Interviewer: The target is phosphoribosylanthranilate isomerase from Sphaerotilus: MNLQLCVRDPAEAAWAVRAGAAGVEVMSAAPEVIRAVVTRLRLLRDGVVVGAGIGPLAAPTPSAVRQRVLRIADCGVDRVRVPVPARPSSVLLLTQLGQLAREGVPVTPVLRVPLDRGDGAAWAQRLSLATRQGFASVLLDARGTDAQGSDLWQQRVSPERLLGAFDGLRRMDVPVGLLAAPRRADLPQLLRWAPDEVVIDCGREDPREGRVVDAYQFDQWVAALKGFQAPASRSNGGLASAWA

The starting minibinder is: MSETERAARALFRNRRVREIFAQLDPPPSDEQLRAKLMGIAEVVGTEGVRAVLRELEEEERRER

A model of the two together, with the target as the first chain:
């Protein structure tokens, strides 16, 4: 498993890499911030994975999505994250993103893991469609929608549904990442799923800065995941390609 | 023709679907679009296609 941290800026990103992160996920959608993180980390160390999202779109037309994806890709990231909403028409968005991926754009769809079992067939269909598009990776978002009191991510996420998704993606040779805000009690289940990439959202409230990286919590994750490195030949080799 | 092919043709004939894909750069040819929509129909089935079309029709009603 390649451990990655959600970060706000170049200083947090540099700290994360020195602390043992194999990559970062830039929480800002501002191209100048994303570019600054990329520049800092390329000077610091080779092979660091940098991911960034396209941010919210007021009118997510195909043209607006394409324009934003290309703009973020131009910042030099290894992963352009695009959220795929849990609605029927999102299969059209996945198909559009697949066309970009086949053209060499480093787009990664973000599929939110459903919280209940009622939409399991639709979930499986979106996963199956994603495996056919030629994405270099897929990111499964296992964070809850209710951030205020929900530390029960296992109740928000069916372990069997996630295991099925990981197995399906692996059979198709699609690297899979997990975006989560887990507790230490969740470690045994995380190791059972064994995602290729783990993107951890760990923060604390600071009176002056707002939400910042919880350095103590991240150090604990680095220690806990040390020695559980999965062979990541298909993800590591592909991240150094010239398309960024 | 198969149920899957019929579902893909229903997607192809939908004005909103054609508008969405016409905005790509480059826009797909009719043949490329038919292939993409067939791929969708193969995965989601006829019920999945109906769900897509219902959602698109509902969105059009809200925009009026």
């Amino acid at each position: 498993m390649n451990l990655q941290l959600c970060v706000r800026d170049p200083a947090e990103a540099a700290w994360a890499v020195r602390a043992g992160a194999a990559g970062v996920e830039v929480m800002s959608a501002a191209p100048e911030v994303i570019r600054a993180v990329v520049t800092r980390l390329r000077l610091l160390r080779d092979g660091v994975v940098v991911g960034a999202g396209i941010g919210p779109l007021a009118a997510p037309t195909p043209s607006a999505v394409r324009q934003r994806v290309l703009r973020i890709a131009d910042c030099g990231v290894d992963r352009v994250r695009v959220p795929v909403p849990a609605r029927p028409s999102s299969v059209l968005l996945l198909t559009q993103l697949g066309q970009l991926a086949r053209e060499g754009v480093p787009v990664t769809p973000v599929l939110r893991v459903p919280l209940d079992r009622g939409d399991g067939a639709a979930w499986a269909q979106r996963l199956s469609l994603a495996t056919r598009q030629g994405f270099a990776s897929v990111l499964l978002d296992a964070r809850g929608t209710d951030a205020q009191g929900s530390d029960l991510w296992q109740q928000r996420v069916s372990p069997e549904r996630l295991l099925g998704a990981f197995d399906g993606l692996r059979r198709m040779d699609v690297p899979v990442g997990l975006l989560a805000a887990p507790r230490r009690a969740d470690l045994p289940q995380l190791l059972r799923w064994a995602p290729d990439e783990v993107v951890i959202d760990c923060g604390r409230e600071d009176p002056r800065e707002g939400r910042v990286v919880d350095a103590y919590q991240f150090d604990q994750w680095v220690a806990a995941l040390k020695g559980f490195q999965a062979p990541a030949s298909r993800s590591n080799g592909g991240l150094a390609s010239a398309w960024a | 023709m198969s149920e899957t092919e019929r579902a893909a043709r229903a997607l192809f004939r939908n004005r909103r679907v054609r508008e969405i894909f016409a905005q790509l750069d480059p826009p797909p040819s009719d043949e490329q679009l038919r292939a993409k929509l067939m791929g969708i129909a193969e995965v989601v089935g006829t019920e999945g296609v109906r769900a897509v079309l219902r959602e698109l029709e509902e969105e059009e009603r809200r925009e009026r």

Designer: Every structure and change in binding here is computed by a prediction model rather than measured.

Interviewer: Describe the predicted binding consequence of combining the binder substitutions F21Y, I40T and E55I.

Designer: A steep decline. Originally, Phe21 rests against target Leu92 and Thr95, Ile40 meets target Val91, and Glu55 forms a salt bridge with target Arg87 and hydrogen bonds with Ser89. With all three replaced, the binder cannot be placed reliably, and this candidate alone cannot apportion blame. The starting design remains the incumbent.

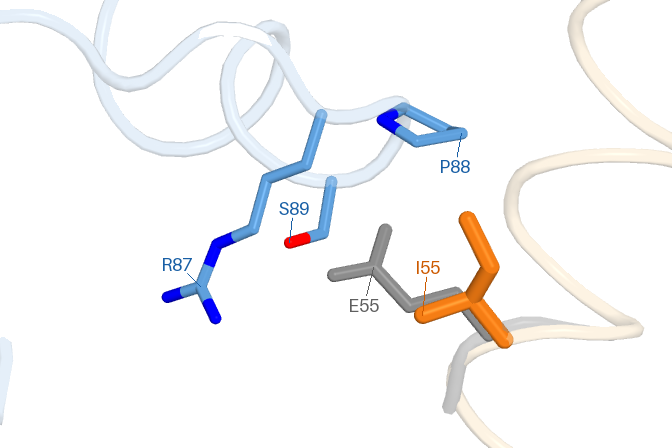
E55I is overlaid on the earlier pose, with the old side chain gray, the new one orange, and target Arg87, Pro88 and Ser89 blue. Throughout, dashed lines are the polar contacts of just the one model drawn; the description keeps to bonds found in a majority of the models.

Interviewer: Would ordering E55L alone give me a better binder?

Designer: No, a far worse one is predicted, with no dependable binding pose. Leucine has neither the charge to pair with target Arg87 nor the oxygens to hydrogen-bond with Ser89, which suggests that Glu55 is a polar anchor for the binder's fourth helix.

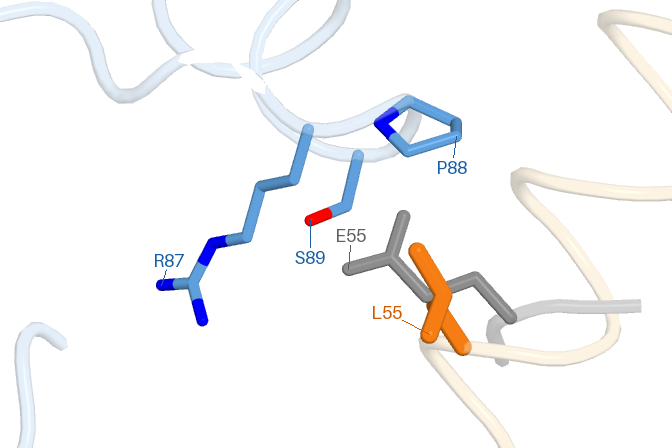
E55L is shown with target Arg87, Pro88 and Ser89.

Interviewer: In which direction does F21Y by itself push binding?

Designer: Downward, in the model. The ring, on the second helix, still meets target Leu92, but trades packing against target Thr95 for a hydrogen bond. Binder Ile40 also replaces binder Lys36 against that threonine. The new bond apparently does not repay the disturbed packing.

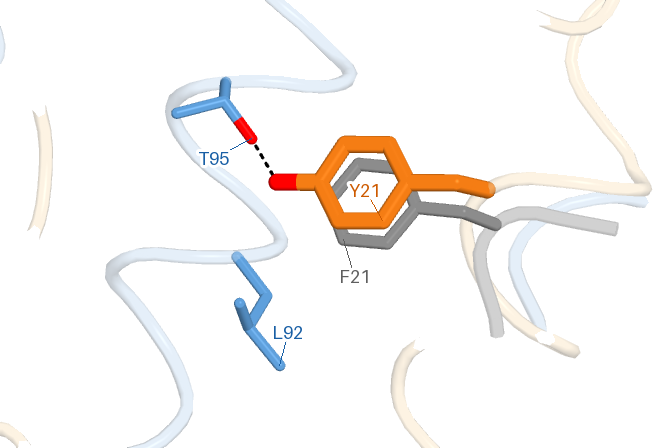
F21Y is shown with target Leu92 and Thr95.

Interviewer: Say whether I40F raises binding.

Designer: It doesn't; it lowers predicted binding sharply. Ile40, on the third helix, lies against target Val91, and with phenylalanine no convincing complex emerges. The rigid ring may be too bulky for that spot.

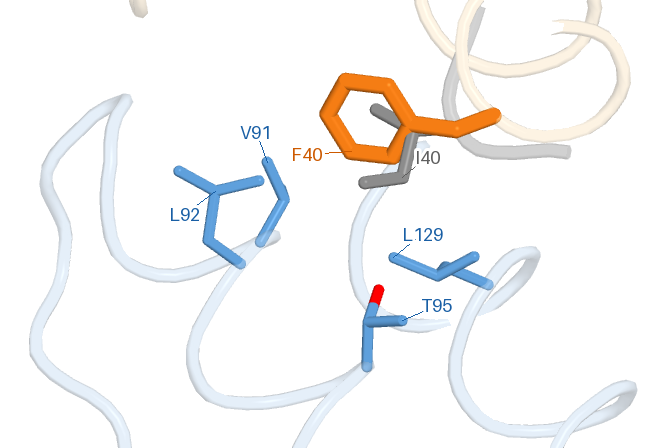
I40F is shown with target Val91, Leu92, Thr95 and Leu129.

Interviewer: Is the effect of A51S on affinity positive, negative, or null?

Designer: Essentially null, as modelled. Both small side chains touch target Pro88 from the fourth helix, and the added hydroxyl gains no contact. The incumbent keeps alanine.

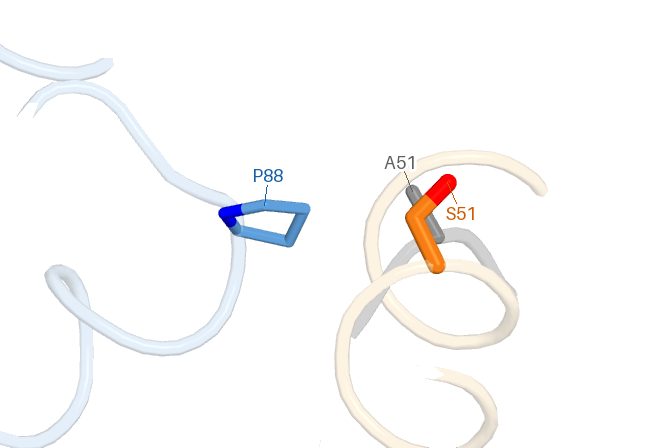
A51S is shown with target Pro88.

Interviewer: Describe the predicted consequence of V52A.

Designer: Decline. Val52, on the same helix, fits against target Pro88 and Ser89. Alanine removes two methyl groups and leaves the binder's placement uncertain, probably because too little side chain remains to fill the space.

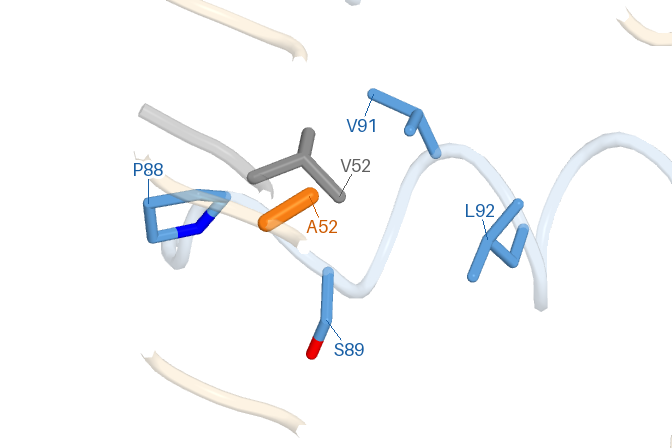
V52A is shown with target Pro88, Ser89, Val91 and Leu92.

Interviewer: Would D25V give me a better binder than I have now?

Designer: Yes, a better one is predicted, and it becomes the incumbent. This binder loop position leans on target Arg66 before and after, so the contacts don't explain the gain. Aspartate shows no salt bridge there, and valine may better suit the hydrocarbon stretch of the arginine.

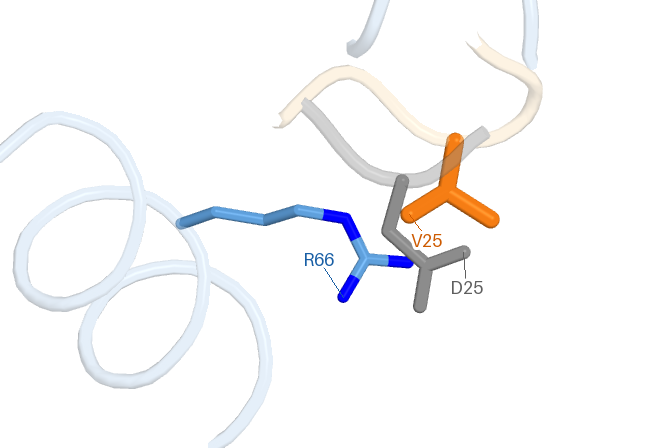
D25V is shown with target Arg66.

Interviewer: Which way do I20K, E42Q and V43M together push binding?

Designer: Far downward, by prediction. In the incumbent, Ile20 meets target Pro62, Glu42 grazes target Arg132, and Val43 nestles among target Gln125, Ser128, Leu129 and Arg132. The candidate has no trustworthy pose. A new charge at 20 or a longer chain at 43 could be responsible, but the effects are not separated.

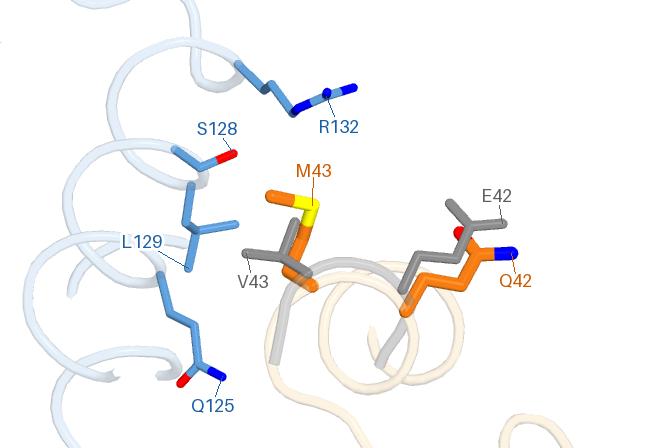
V43M and E42Q are shown with target Gln125, Ser128, Leu129 and Arg132.

Interviewer: Say whether V25E, P26N and E42Q together raise binding.

Designer: They don't; they lower it in the model. Binder position 25 gives up target Arg66 and puts a negative charge near target Glu103, a plausible repulsion. Binder Asn26 only brushes target Gln99 and Glu103, as proline does. Binder Gln42 has no steady partner, and binder Phe21 loses target Leu92, so several changes may contribute.

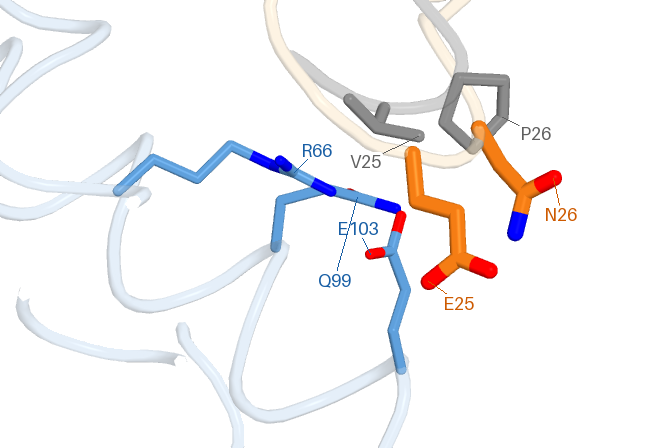
V25E and P26N are shown with target Arg66, Gln99 and Glu103.

Interviewer: Is the joint effect of V25W, V44T and E59Q positive, negative, or null?

Designer: Negative for predicted affinity. Binder Trp25 reaches target Glu103 as well as Arg66. Binder Thr44 keeps the backbone hydrogen bond to target Gln125 but shifts its packing to target Val91. Binder Gln59 loses glutamate's salt bridge with target Arg87, and binder Lys36 comes off target Thr95. The losses seem to outweigh the added contacts, though no single substitution can be blamed.

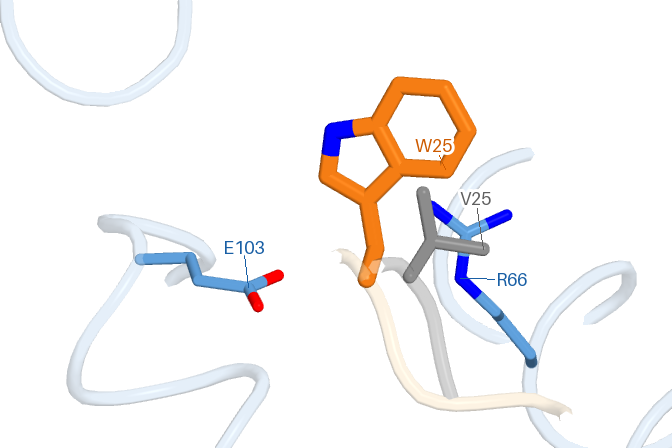
V25W is shown with target Arg66 and Glu103.

Interviewer: Briefly describe the binding consequence of E55R.

Designer: A large predicted decline. Arginine still lies against target Arg87 and Ser89, but the hydrogen bonds vanish and the salt bridge gives way to two neighbouring positive charges, which presumably repel. Binder Ile40 also leaves target Val91, while binder Leu56 picks up target Leu92.

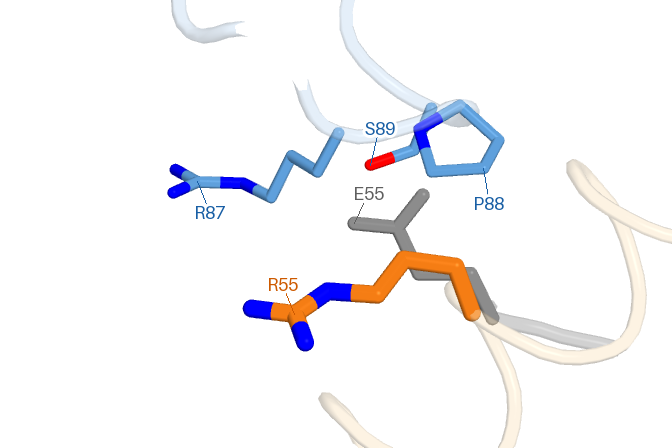
E55R is shown with target Arg87, Pro88 and Ser89.

Interviewer: Would ordering L24M give me a better binder?

Designer: Yes, according to the prediction, so it joins D25V in the incumbent. Leucine and methionine both reach from the binder's loop to target Gln96 and Gln99. The flexible, unbranched methionine may settle between them more comfortably, though the unchanged contacts don't establish that.

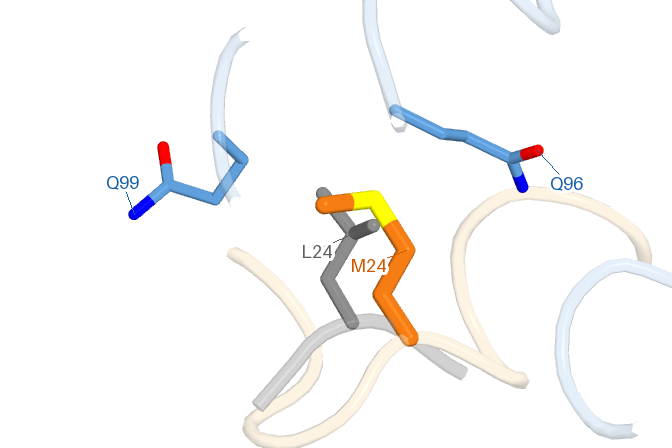
L24M is shown with target Gln96 and Gln99.

Interviewer: In which direction does P26H push binding?

Designer: Strongly downward, as computed. Pro26 hardly reaches target Glu103, whereas histidine sits against it, so the added contact is no guide to the outcome. Proline restricts the backbone and may hold this loop in a useful shape, which would also fit the decline of the candidate containing P26N.

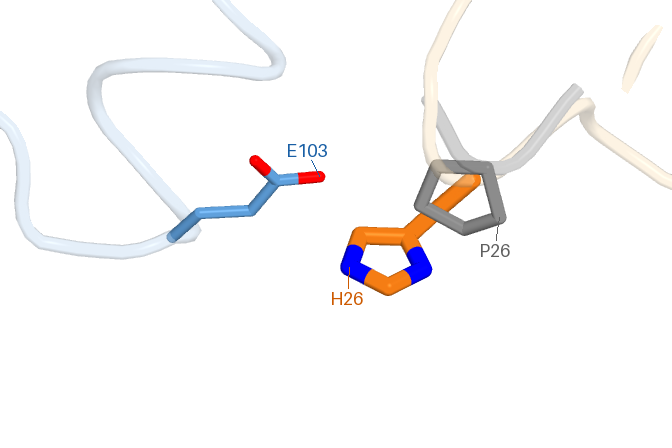
P26H is shown with target Glu103.

Interviewer: Say whether V44E raises binding.

Designer: It doesn't; expected binding falls a long way. This third-helix position keeps its backbone hydrogen bond to target Gln125, but its packing moves from there to target Val91, as it does with threonine. A polar group, especially a charged one, is probably costly against that hydrophobic side chain.

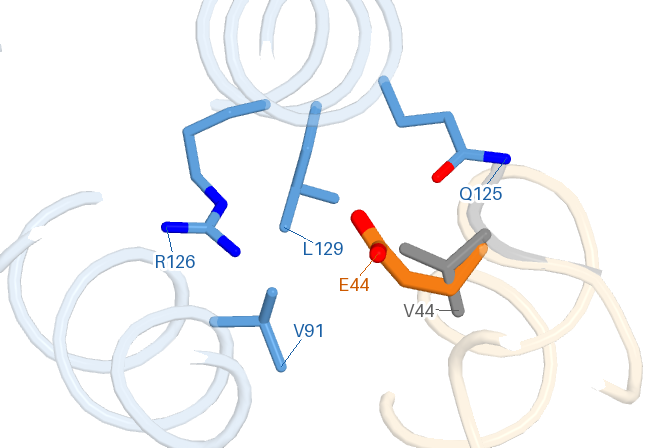
V44E is shown with target Val91, Gln125, Arg126 and Leu129.

Interviewer: Is the effect of E55K on affinity positive, negative, or null?

Designer: Heavily negative, in the model. Lysine touches target Arg87 and Ser89 without glutamate's salt bridge or hydrogen bonds. Binder Ile40 shifts from target Val91 to Thr95, binder Leu56 meets target Leu92, and binder Glu59 hydrogen-bonds to target Ser89, but these don't compensate. Hydrophobic and positive replacements both fare badly, pointing to the missing carboxylate.

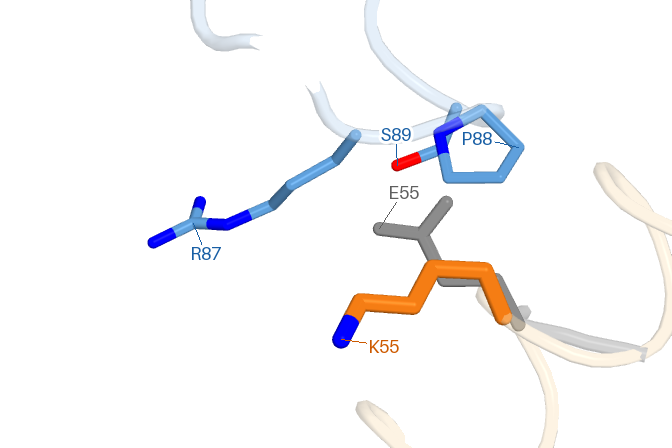
E55K is shown with target Arg87, Pro88 and Ser89.

Interviewer: What is the predicted consequence of R13E, Q23E and T46P together?

Designer: Improvement. All three enter the incumbent. Binder Glu23 rests on target Pro62 just as glutamine does, binder Ile20 loses its contact with that proline, and binder positions 13 and 46 have no steady target partner before or after. The contacts don't explain the gain. Added negative charge might suit this arginine-rich site, or proline might steady the fourth helix, but no substitution can be credited individually.

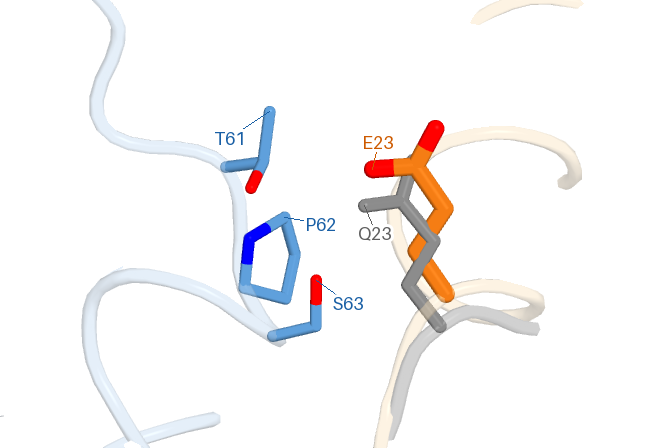
Q23E is shown with target Thr61, Pro62 and Ser63.

Interviewer: Would ordering V25I give me a better binder than that?

Designer: No, a roughly equivalent one is expected. Both residues lie against target Arg66 and make a backbone hydrogen bond to it. Binder Ile20 regains target Pro62, while binder Val43 loses target Ser128. Either branched hydrophobic side chain seems to serve, and valine stays.

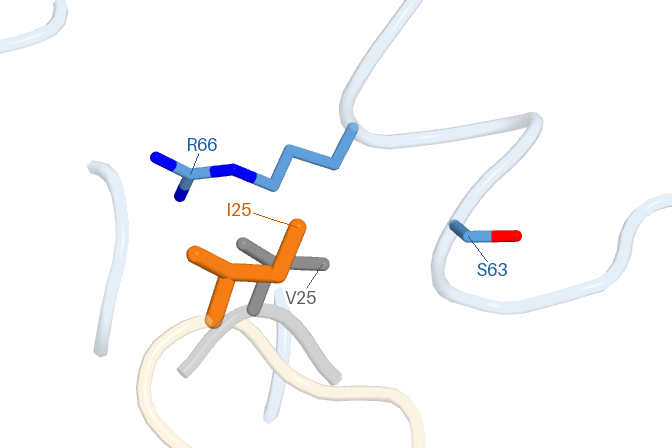
V25I is shown with target Ser63 and Arg66.

Interviewer: Which way does V52G push binding?

Designer: Steeply downward, by prediction. Glycine removes the side chain that meets target Pro88 and Ser89, and the binder has no reliable placement. Together with the alanine result, this suggests the position needs bulk, and glycine may also loosen the helix.

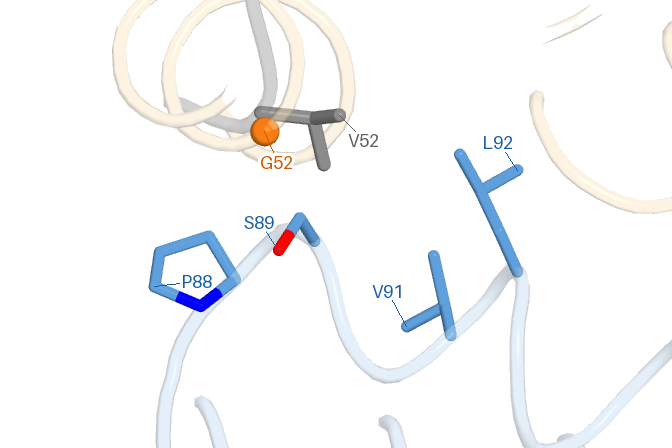
V52G is shown with target Pro88, Ser89, Val91 and Leu92.

Interviewer: Which design comes out best overall?

Designer: The incumbent carrying R13E, Q23E, L24M, D25V and T46P. It is predicted to bind far better than the start, with a confidently modelled interface. Its sequence is: MSETERAARALFENRRVREIFAEMVPPPSDEQLRAKLMGIAEVVGPEGVRAVLRELEEEERRER

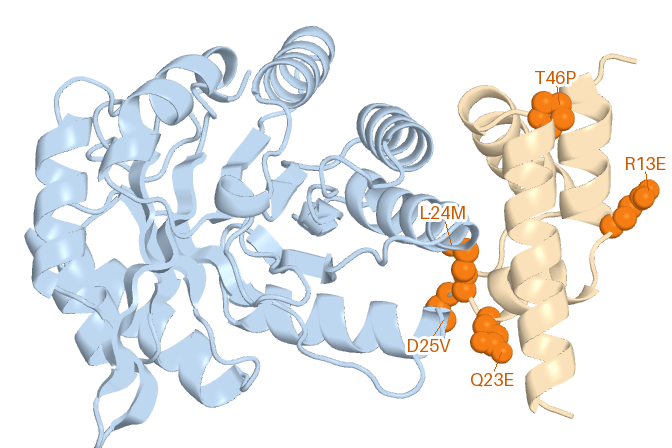
The final complex shows the target in pale blue and the binder in pale orange, with side chains that differ from the start as orange spheres.

Interviewer: What does this target want from a binder?

Designer: The predictions most clearly favor glutamate at binder position 55, engaging target Arg87 and Ser89, with binder Glu59 adding a second salt bridge to that arginine. They also favor hydrophobic side chains of the appropriate size: Phe21 against target Leu92 and Thr95, Ile40 against target Val91, and Val52 against target Pro88 and Ser89. Binder Val43 and Val44 cover the target helix from Gln125 to Arg132, and binder Lys36 hydrogen-bonds to target Gln99.

In the binder's loop, they favor methionine at 24 beside target Gln96 and Gln99, valine or isoleucine at 25 beside target Arg66, and proline at 26. Binder position 51 accepts alanine or serine, while Glu13, Glu23 and Pro46 are supported only as a set.

They weigh against hydrophobic or positive residues at 55, shrinking 52, phenylalanine at 40, tyrosine at 21, glutamate at 44 and histidine at 26, even where the replacement offers a new contact.